# Fitting a minibinder to a phosphatidylethanolamine-binding protein

The surface in question belongs to a phosphatidylethanolamine-binding protein from Apocrita, the group of wasps, bees and ants. It is a stretch of largely hydrophobic strands, bordered by loops and short helices that carry charged side chains. A 94-residue minibinder covers it with helices and loops.

Target sequence: MAHDLMLVEAMTNAMTLSCVDADVPTRKGYNREFRHWLVGNIPEENIAKGEVLAEYVGPAPPKGSGKHRYIFLVYKQNQGSITFDERRLSNRDGPQRKRFNIKKFAEKYSLEGPIAGNFMRAEYDDNVPTYAKLLGF

Starting binder: SVVVVAQDFEEDPEEAFDAALADYLSDEELARTRERYRRAVARLRAEGVDEVVIDPPPPEATPEEVAAFLRRLFRRDGSPRPLDLSRVRRRRRS

Predicted starting complex, target first:
């Protein structure tokens, strides 16, 4: 039974999922981490039924800042449901997302893990201007 | 504007994986997931894929859309998933 079953095992308990940008403002990371998404109390694998602590904000790396690593981490909540004493962040809250410390967050709530992880990288690209118009620029 | 480069196979895939996740995963978890990542990259390279570009969920994606994207990053058994080639854009190298 390879590592392929780790996420399935976590789904028998409530989970916490995070997405953080480790390279804020650049690879030097002195404002790391920027929390892009944080969801707790996820039942099994149904992320949409989880308790959103920070609403998703998609990648928006500035022109010239290089590639940013977006790290997805899954933690197991061994004691089931948690009462999170965290300020909830909407997709309009930016400054409060900076200098997050996912390790200390996991320690605060006694989360096990991370038990799974993945990543992607994103950079500014002149050839994809679509979202500027949608956002009113 | 924003574009996401999900994978970049020009780099040493083991080093890229470790650089991305070593600060976050335990040594045991890192070792377990690195091999799956290495195999996935090797398979794509054997198919002639040098770089994969995908679009992430947009900045205002709903929780359901983000969850669907995340499920594309992981198989149902929790292992990392190779990129969905049906939505791949190749970056020109020369």
């Amino acid at each position: 039974m390879a590592h392929d079953l780790m996420l399935v095992e976590a789904m028998t308990n409530a989970m916490t999922l995070s997405c953080v940008d480790a390279d804020v403002p650049t690879r030097k990371g002195y404002n790391r981490e920027f929390r892009h998404w944080l969801v707790g109390n996820i039942p099994e694998e149904n992320i949409a039924k989880g308790e959103v602590l920070a609403e998703y904000v998609g990648p928006a790396p500035p022109k010239g800042s290089g590639k940013h690593r977006y790290i997805f981490l899954v933690y197991k909540q061994n004691q089931g449901s948690i009462t999170f004493d965290e300020r909830r962040l909407s997709n309009r809250d930016g400054p409060q997302r900076k200098r997050f410390n996912i390790k200390k967050f996991a320690e605060k709530y006694s989360l096990e893990g991370p038990i799974a992880g993945n990543f992607m990288r994103a950079e500014y690209d002149d050839n994809v201007p679509t979202y500027a118009k949608l956002l009113g620029f | 504007s924003v574009v996401v480069v999900a994978q970049d196979f020009e780099e040493d895939p083991e080093e890229a994986f470790d650089a991305a996740l070593a600060d976050y995963l335990s040594d045991e978890e890192l070792a377990r997931t690195r091999e799956r990542y290495r195999r996935a990259v090797a398979r794509l390279r054997a198919e002639g894929v040098d770089e994969v570009v995908i679009d992430p969920p947009p900045p205002e994606a709903t929780p359901e859309e983000v969850a669907a994207f995340l499920r594309r990053l992981f198989r149902r058994d929790g292992s990392p998933r190779p990129l969905d080639l049906s939505r791949v854009r190749r970056r020109r190298r020369s």

All structures here are modeled, so read every binding effect as a prediction, not a measurement. Each step mutates the binder and compares it with the baseline, the best design so far.

## 1. Positions 1 and 69

Problem: What would you expect from Ser1 to Trp with Phe69 to Ile?

Solution: Expect weaker binding, likely. Ser1 has no steady contact, while Phe69, in the binder's third helix, rests on target Met120. The variant has no reliable pose, so contacts cannot tell us which mutation hurts. The starting design remains the baseline.

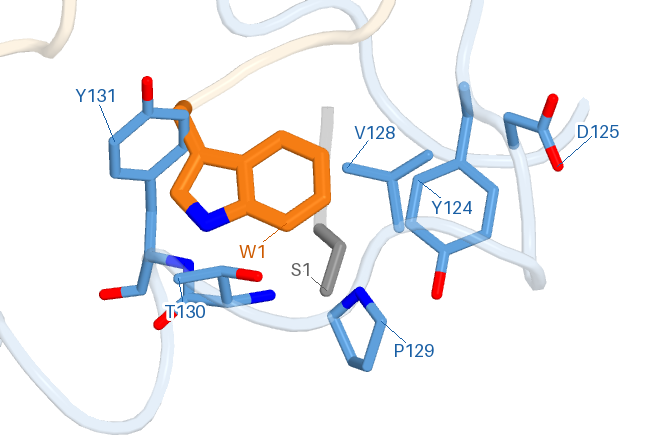
Ser1 to Trp, overlaid on the earlier pose near target Asp125 and Tyr131, with the old side chain gray, the new one orange and target residues blue. Dashes in these pictures mark polar contacts in a single prediction; the text counts only contacts that most of the models share.

## 2. Positions 3 and 66

Problem: Is Val3 to His with Val66 to Leu a gain or a loss?

Solution: A predicted gain, and both mutations enter the baseline. Val3 only brushes the target, whereas His3 makes a backbone hydrogen bond with target Asp125. In the third helix, Leu66 keeps valine's partners, target Trp37 and Tyr56, and its longer side chain may fit those rings better. Either could be responsible.

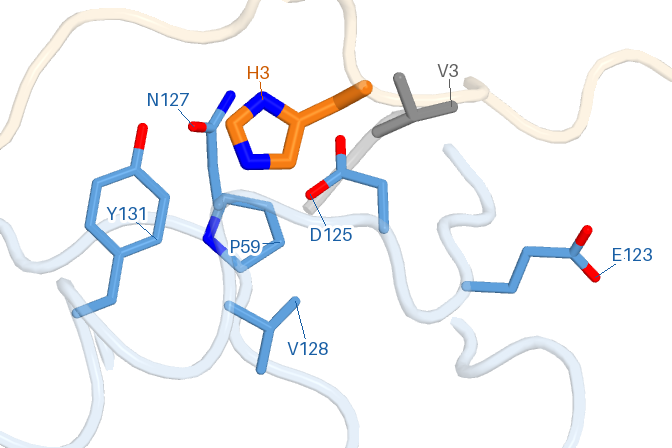
Val3 to His, near target Glu123 and Asp125.

## 3. Positions 4 and 33

Problem: Does the binder hold on more tightly with Val4 to Ser and Thr33 to Phe?

Solution: Yes, the prediction says, and both are kept. Position 4 grazes the target before and after. Thr33, in the second helix, has no stable partner, but Phe33 reaches target Ile115 and Ala116. Covering that hydrophobic strand is the likelier explanation.

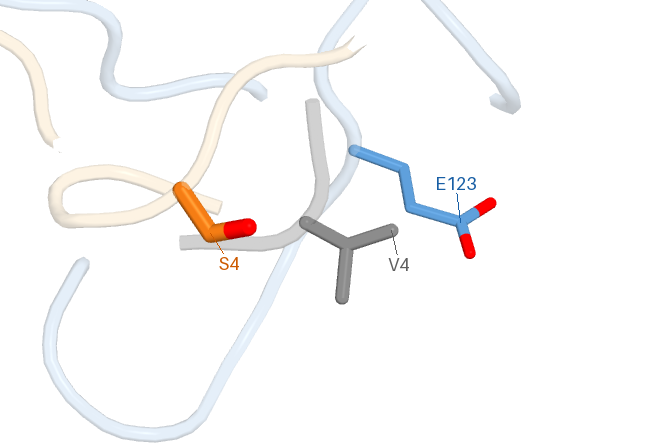
Val4 to Ser, near target Glu123.

## 4. Positions 29 and 74

Problem: Should Glu29 to Ala with Phe74 to Gly bind worse than the baseline?

Solution: Yes, far worse in the model, so the baseline stands. Position 29 skims target Pro114 either way. Phe74, just past the third helix, lies against target Phe72, Val74 and Ala116 through Asn118. Glycine loses all of this, probably leaving a hole in the interface.

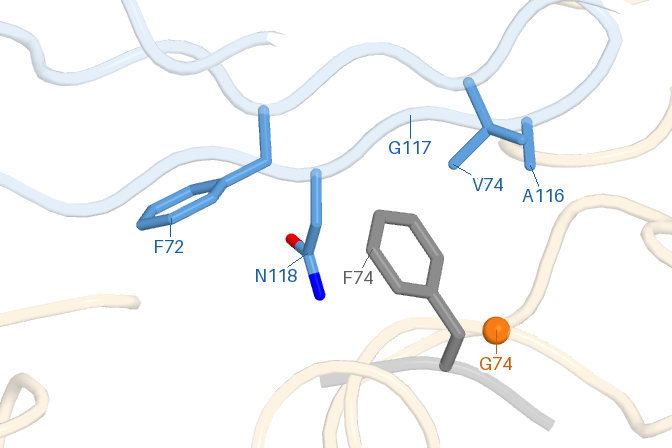
Phe74 to Gly, beside target Phe72, Val74 and Ala116 through Asn118.

## 5. Positions 21 and 83

Problem: Would I regret ordering Leu21 to Met with Leu83 to Ser?

Solution: No, predicted binding improves, and this becomes the baseline. In the first helix, Met21 keeps leucine's contacts with target Ile71, Asn118 and Phe119 and adds Gly117, perhaps because its flexible chain follows the strand better. Position 83 has no steady contact in either form. The pose also shifts, giving binder Asp23 a salt bridge to target Arg69.

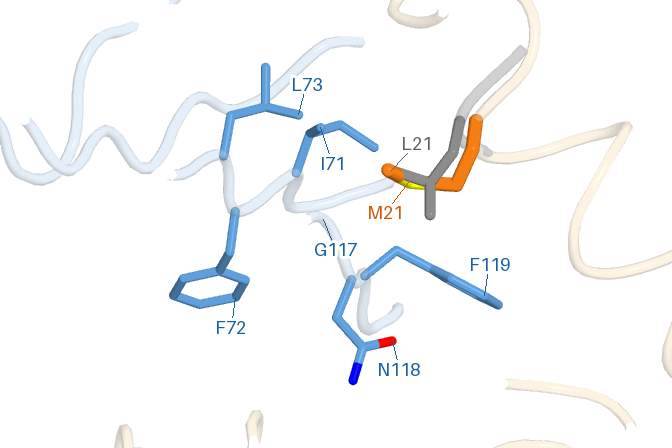
Leu21 to Met, among target Ile71 and Gly117 through Phe119.

## 6. Positions 33, 74 and 86

Problem: What should we expect from Phe33 to Tyr, Phe74 to Tyr and Ser86 to Leu?

Solution: Expect much weaker binding; none is kept. Tyr33 trades phenylalanine's packing along target Ile115 through Gly117 for a hydrogen bond to the Ile115 backbone. Tyr74 touches target Val74 and Ala116 but loses Phe72, Gly117 and Asn118. Position 86 stays out of contact. The added hydroxyls may be awkward to bury here.

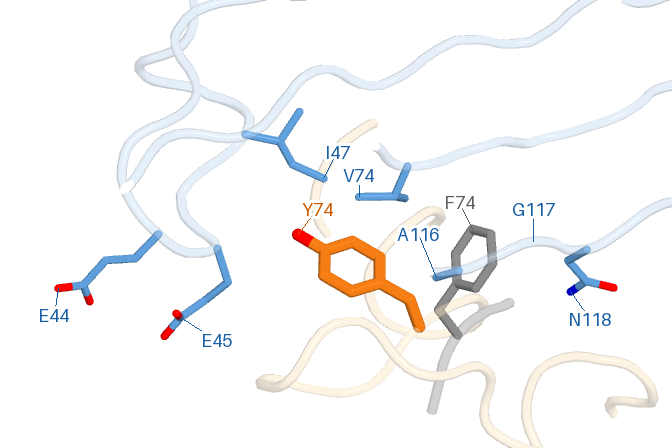
Phe74 to Tyr, near target Val74 and Ala116.

## 7. Positions 17 and 29

Problem: Gain or loss for Phe17 to Glu with Glu29 to Ala?

Solution: A predicted loss, so we keep the baseline. Glu17, in the first helix, still touches target Phe119 and adds a salt bridge to Arg121, but binder Glu11 loses its bridge to that same arginine. Ala29 lets go of target Pro114. Giving up an aromatic ring just to relocate a salt bridge may be a poor trade.

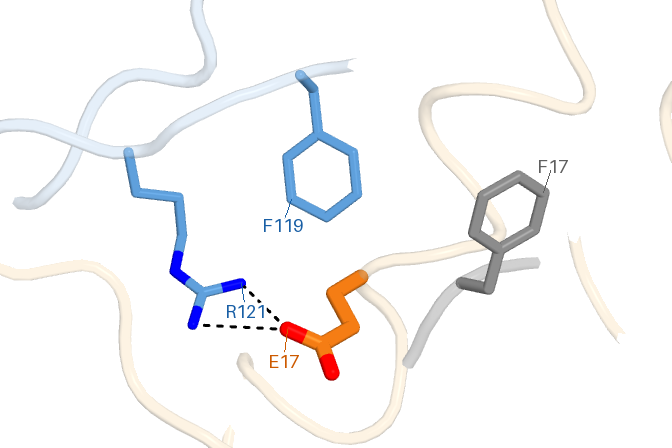
Phe17 to Glu, by target Phe119 and Arg121, with the old binder overlaid on the new pose.

## 8. Positions 2 and 20

Problem: Do Val2 to Gly and Ala20 to Arg tighten the grip?

Solution: Seemingly yes, in the model, and both carry forward. Gly2 replaces glancing contacts with a backbone-to-backbone hydrogen bond to target Pro59. In the first helix, Arg20 retains alanine's backbone hydrogen bond with target Arg69 and extends its packing from Phe119 to Arg69 and Arg121. Its long chain may bury enough surface to offset the like charge of Arg121.

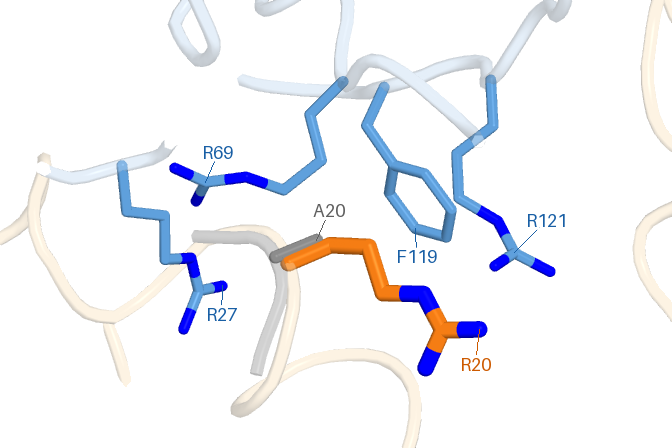
Ala20 to Arg, among target Arg69, Phe119 and Arg121.

## 9. Positions 3, 29 and 42

Problem: Should His3 to Val, Glu29 to Ala and Ala42 to Asp bind worse than the baseline?

Solution: No, the variant is predicted to bind better and becomes the baseline. The mutated sites don't explain it: Val3 loses histidine's hydrogen bonds with target Glu123 and Asp125, Ala29 loosens from Pro114, and position 42 stays uninvolved. The shifted pose may, since binder Pro80, Arg81 and Ser83 gain contacts along target Asn118 and Phe119.

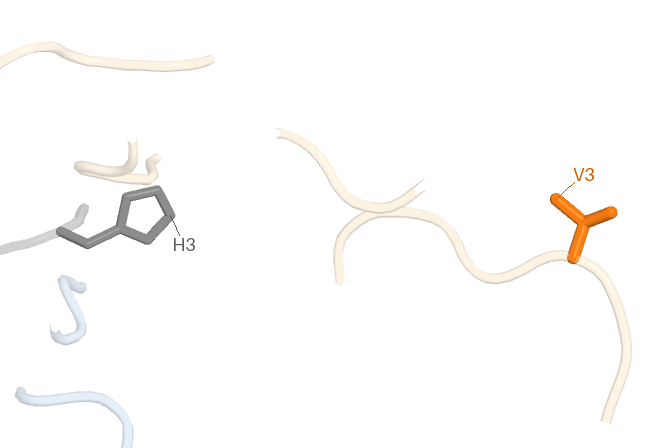
His3 to Val, with the old binder overlaid on the new pose and no target residue close enough to draw.

## 10. Positions 20 and 66

Problem: Are Arg20 to Tyr and Leu66 to Met an order I'd regret?

Solution: Probably; predicted binding gets much worse, and both are dropped. Met66 keeps leucine's partners. Tyr20, however, leaves target Arg69, Phe119 and Arg121 for Ala22, Arg32, Glu33 and Ile71, where binder Tyr24 sits in the baseline. That move may unseat the first helix, as binder Met21 loses target Gly117 and Asn118.

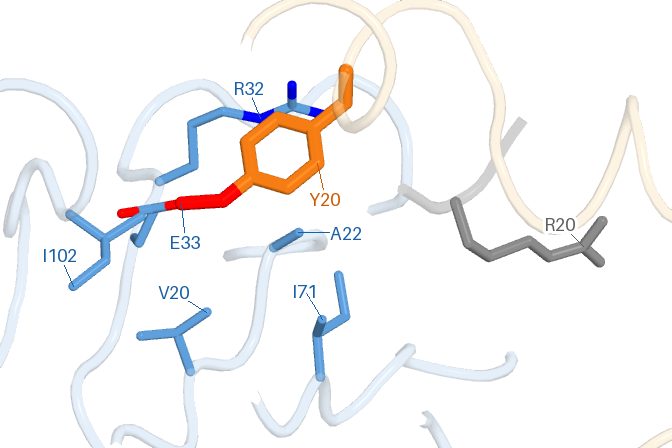
Arg20 to Tyr, near target Arg32, Glu33 and Ile71, with the old binder overlaid on the new pose.

## 11. Positions 63 and 91

Problem: What would you expect from Pro63 to Glu with Arg91 to Leu?

Solution: Expect roughly unchanged binding; the baseline stays. Glu63, in the third helix, rests on target Ala48 just as proline does, and position 91 has no lasting contact either way. Both sites seem tolerant of these swaps.

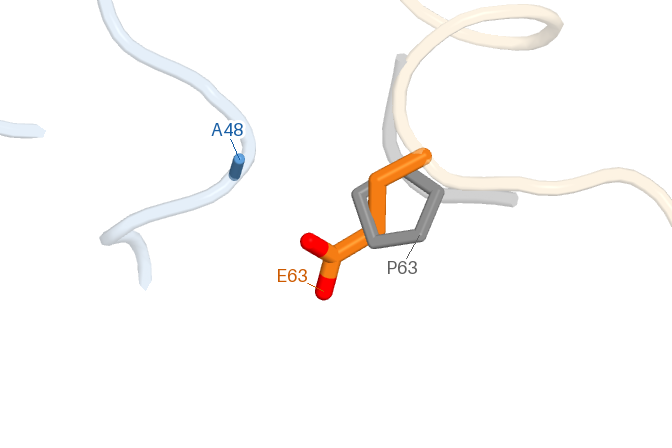
Pro63 to Glu, next to target Ala48.

## 12. Positions 17 and 84

Problem: Would you call Phe17 to Trp with Asp84 to Glu a gain or a loss?

Solution: A loss, by the prediction, so neither is adopted. Trp17 adds target Asn118 to the existing Phe119 contact. But Glu84 forfeits aspartate's packing on Phe119 and salt bridge to Arg121, and binder Ser83 loses its hydrogen bonds. The bigger ring or the longer acid may displace this loop.

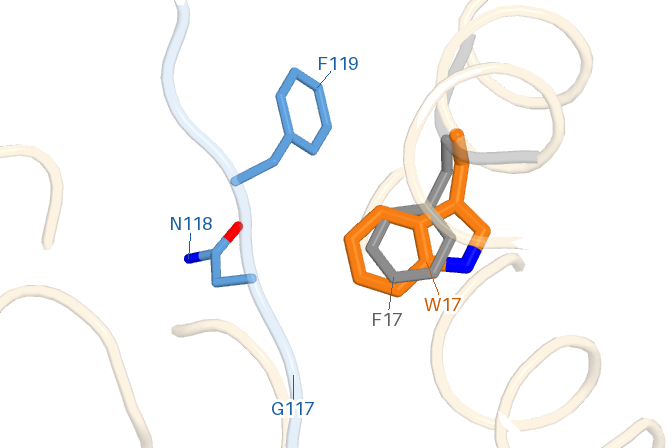
Phe17 to Trp, by target Asn118 and Phe119.

## 13. Positions 20 and 23

Problem: Does the binder grip harder with Arg20 to Met and Asp23 to Leu?

Solution: Seemingly not; its modeled grip loosens sharply, and the baseline holds. Met20 keeps arginine's packing partners but loses the backbone hydrogen bond with target Arg69. Leu23 preserves the backbone bond with target Lys103, while binder Tyr24 loses its bond to Arg32. Removing Asp23's negative charge near these basic residues may be costly.

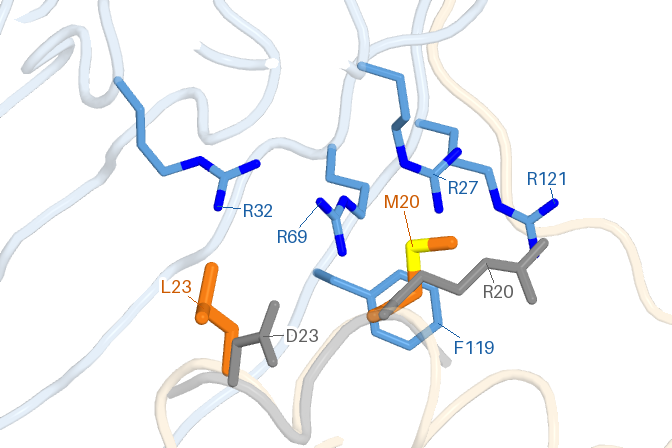
Arg20 to Met and Asp23 to Leu, near target Arg32, Arg69, Phe119 and Arg121.

## 14. Positions 20, 24 and 54

Problem: Should Arg20 to Tyr, Tyr24 to Ala and Ile54 to Gln fall below the baseline?

Solution: Yes, far below in predicted binding, so all are discarded. Tyr24, in the loop after the first helix, packs against target Val20, Ile71, Leu73 and Ile102 and hydrogen-bonds to Arg32 and Glu33; alanine does none of this. Tyr20 again moves into that patch but apparently cannot stand in. Gln54 gives up only a faint touch on target Met120.

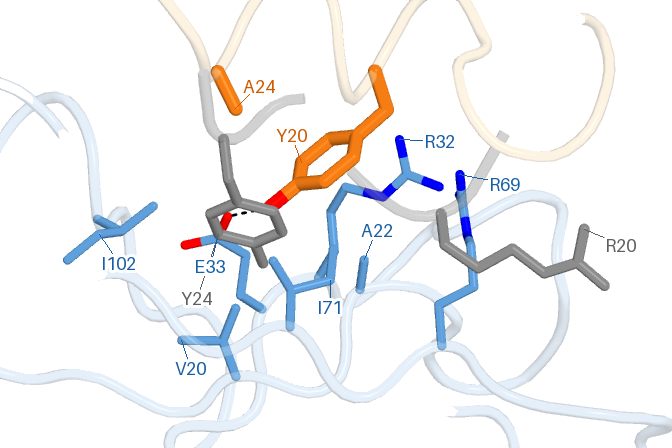
Arg20 to Tyr and Tyr24 to Ala, near target Arg32, Glu33 and Ile71, with the old binder overlaid on the new pose.

## 15. Positions 20, 25 and 37

Problem: Would I regret Arg20 to Lys, Leu25 to Arg and Tyr37 to Leu?

Solution: Probably; predicted binding falls steeply, and the baseline is retained. No dependable pose emerges, so we can only reason from the old contacts. Lysine shortens position 20, arginine puts a charge where Leu25 meets target Pro114, and leucine removes the second helix's ring from target Phe119. Any could contribute.

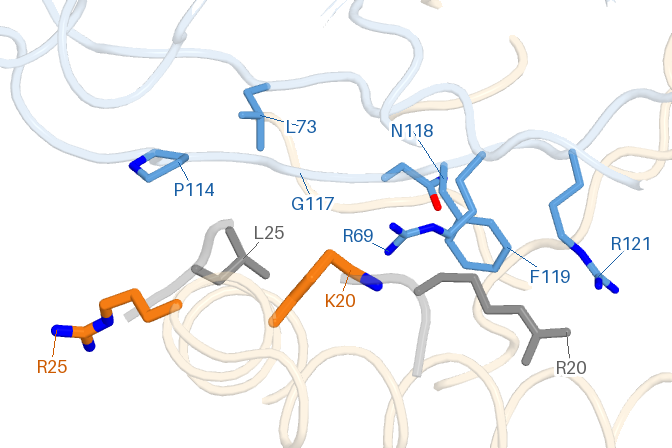
Arg20 to Lys and Leu25 to Arg, overlaid on the earlier pose near target Arg69, Pro114 and Phe119.

## 16. Positions 23 and 91

Problem: What should we expect from Asp23 to Tyr with Arg91 to Ala?

Solution: Expect far weaker binding; neither is kept. Asp23 has a backbone hydrogen bond with target Lys103, Arg91 has no steady partner, and the variant's pose is too uncertain to read. Since position 91 appears tolerant in step 11, suspicion falls on losing the small acid, as in step 13.

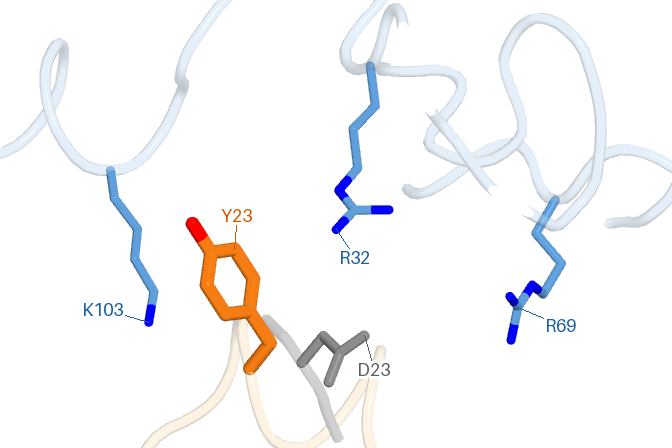
Asp23 to Tyr, near target Arg32, Arg69 and Lys103.

## What this target wants

The best design comes from step 9, with a confidently modeled interface and predicted binding far better than the start.

Final binder: SGVSVAQDFEEDPEEAFDARMADYLSDEALARFRERYRRAVDRLRAEGVDEVVIDPPPPEATPEELAAFLRRLFRRDGSPRPSDLSRVRRRRRS

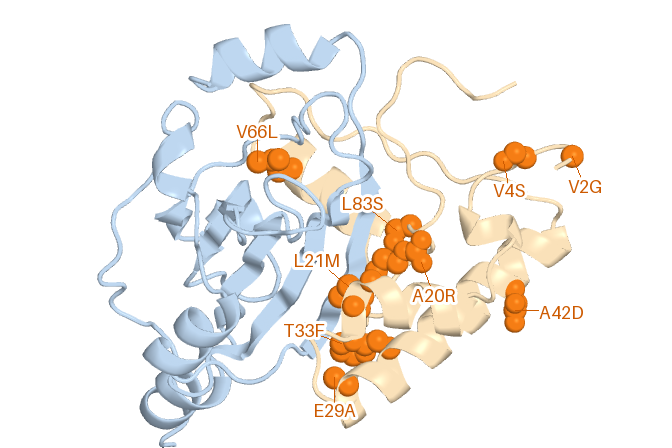
The final complex, with the target pale blue, the binder pale orange and side chains that differ from the start as orange spheres.

The predictions favor hydrophobic cover along the target strand from Ile115 to Met120, supplied by binder Phe17, Met21, Phe33, Tyr37, Phe69 and Phe74. Binder Leu66 and Leu70 extend that cover to target Trp37.

At the polar rim, they favor binder Tyr24, whose ring packs while it hydrogen-bonds to target Arg32 and Glu33. They also favor a long arginine at binder position 20, a small acid at 23, and Ser83 and Asp84 facing target Asn118, Phe119 and Arg121.

Mutations always come in groups here, so these preferences are inferences. Still, the models argue against stripping the rings from binder positions 24 and 74, adding hydroxyls at 33 and 74, or replacing Arg20 or Asp23 with hydrophobic side chains.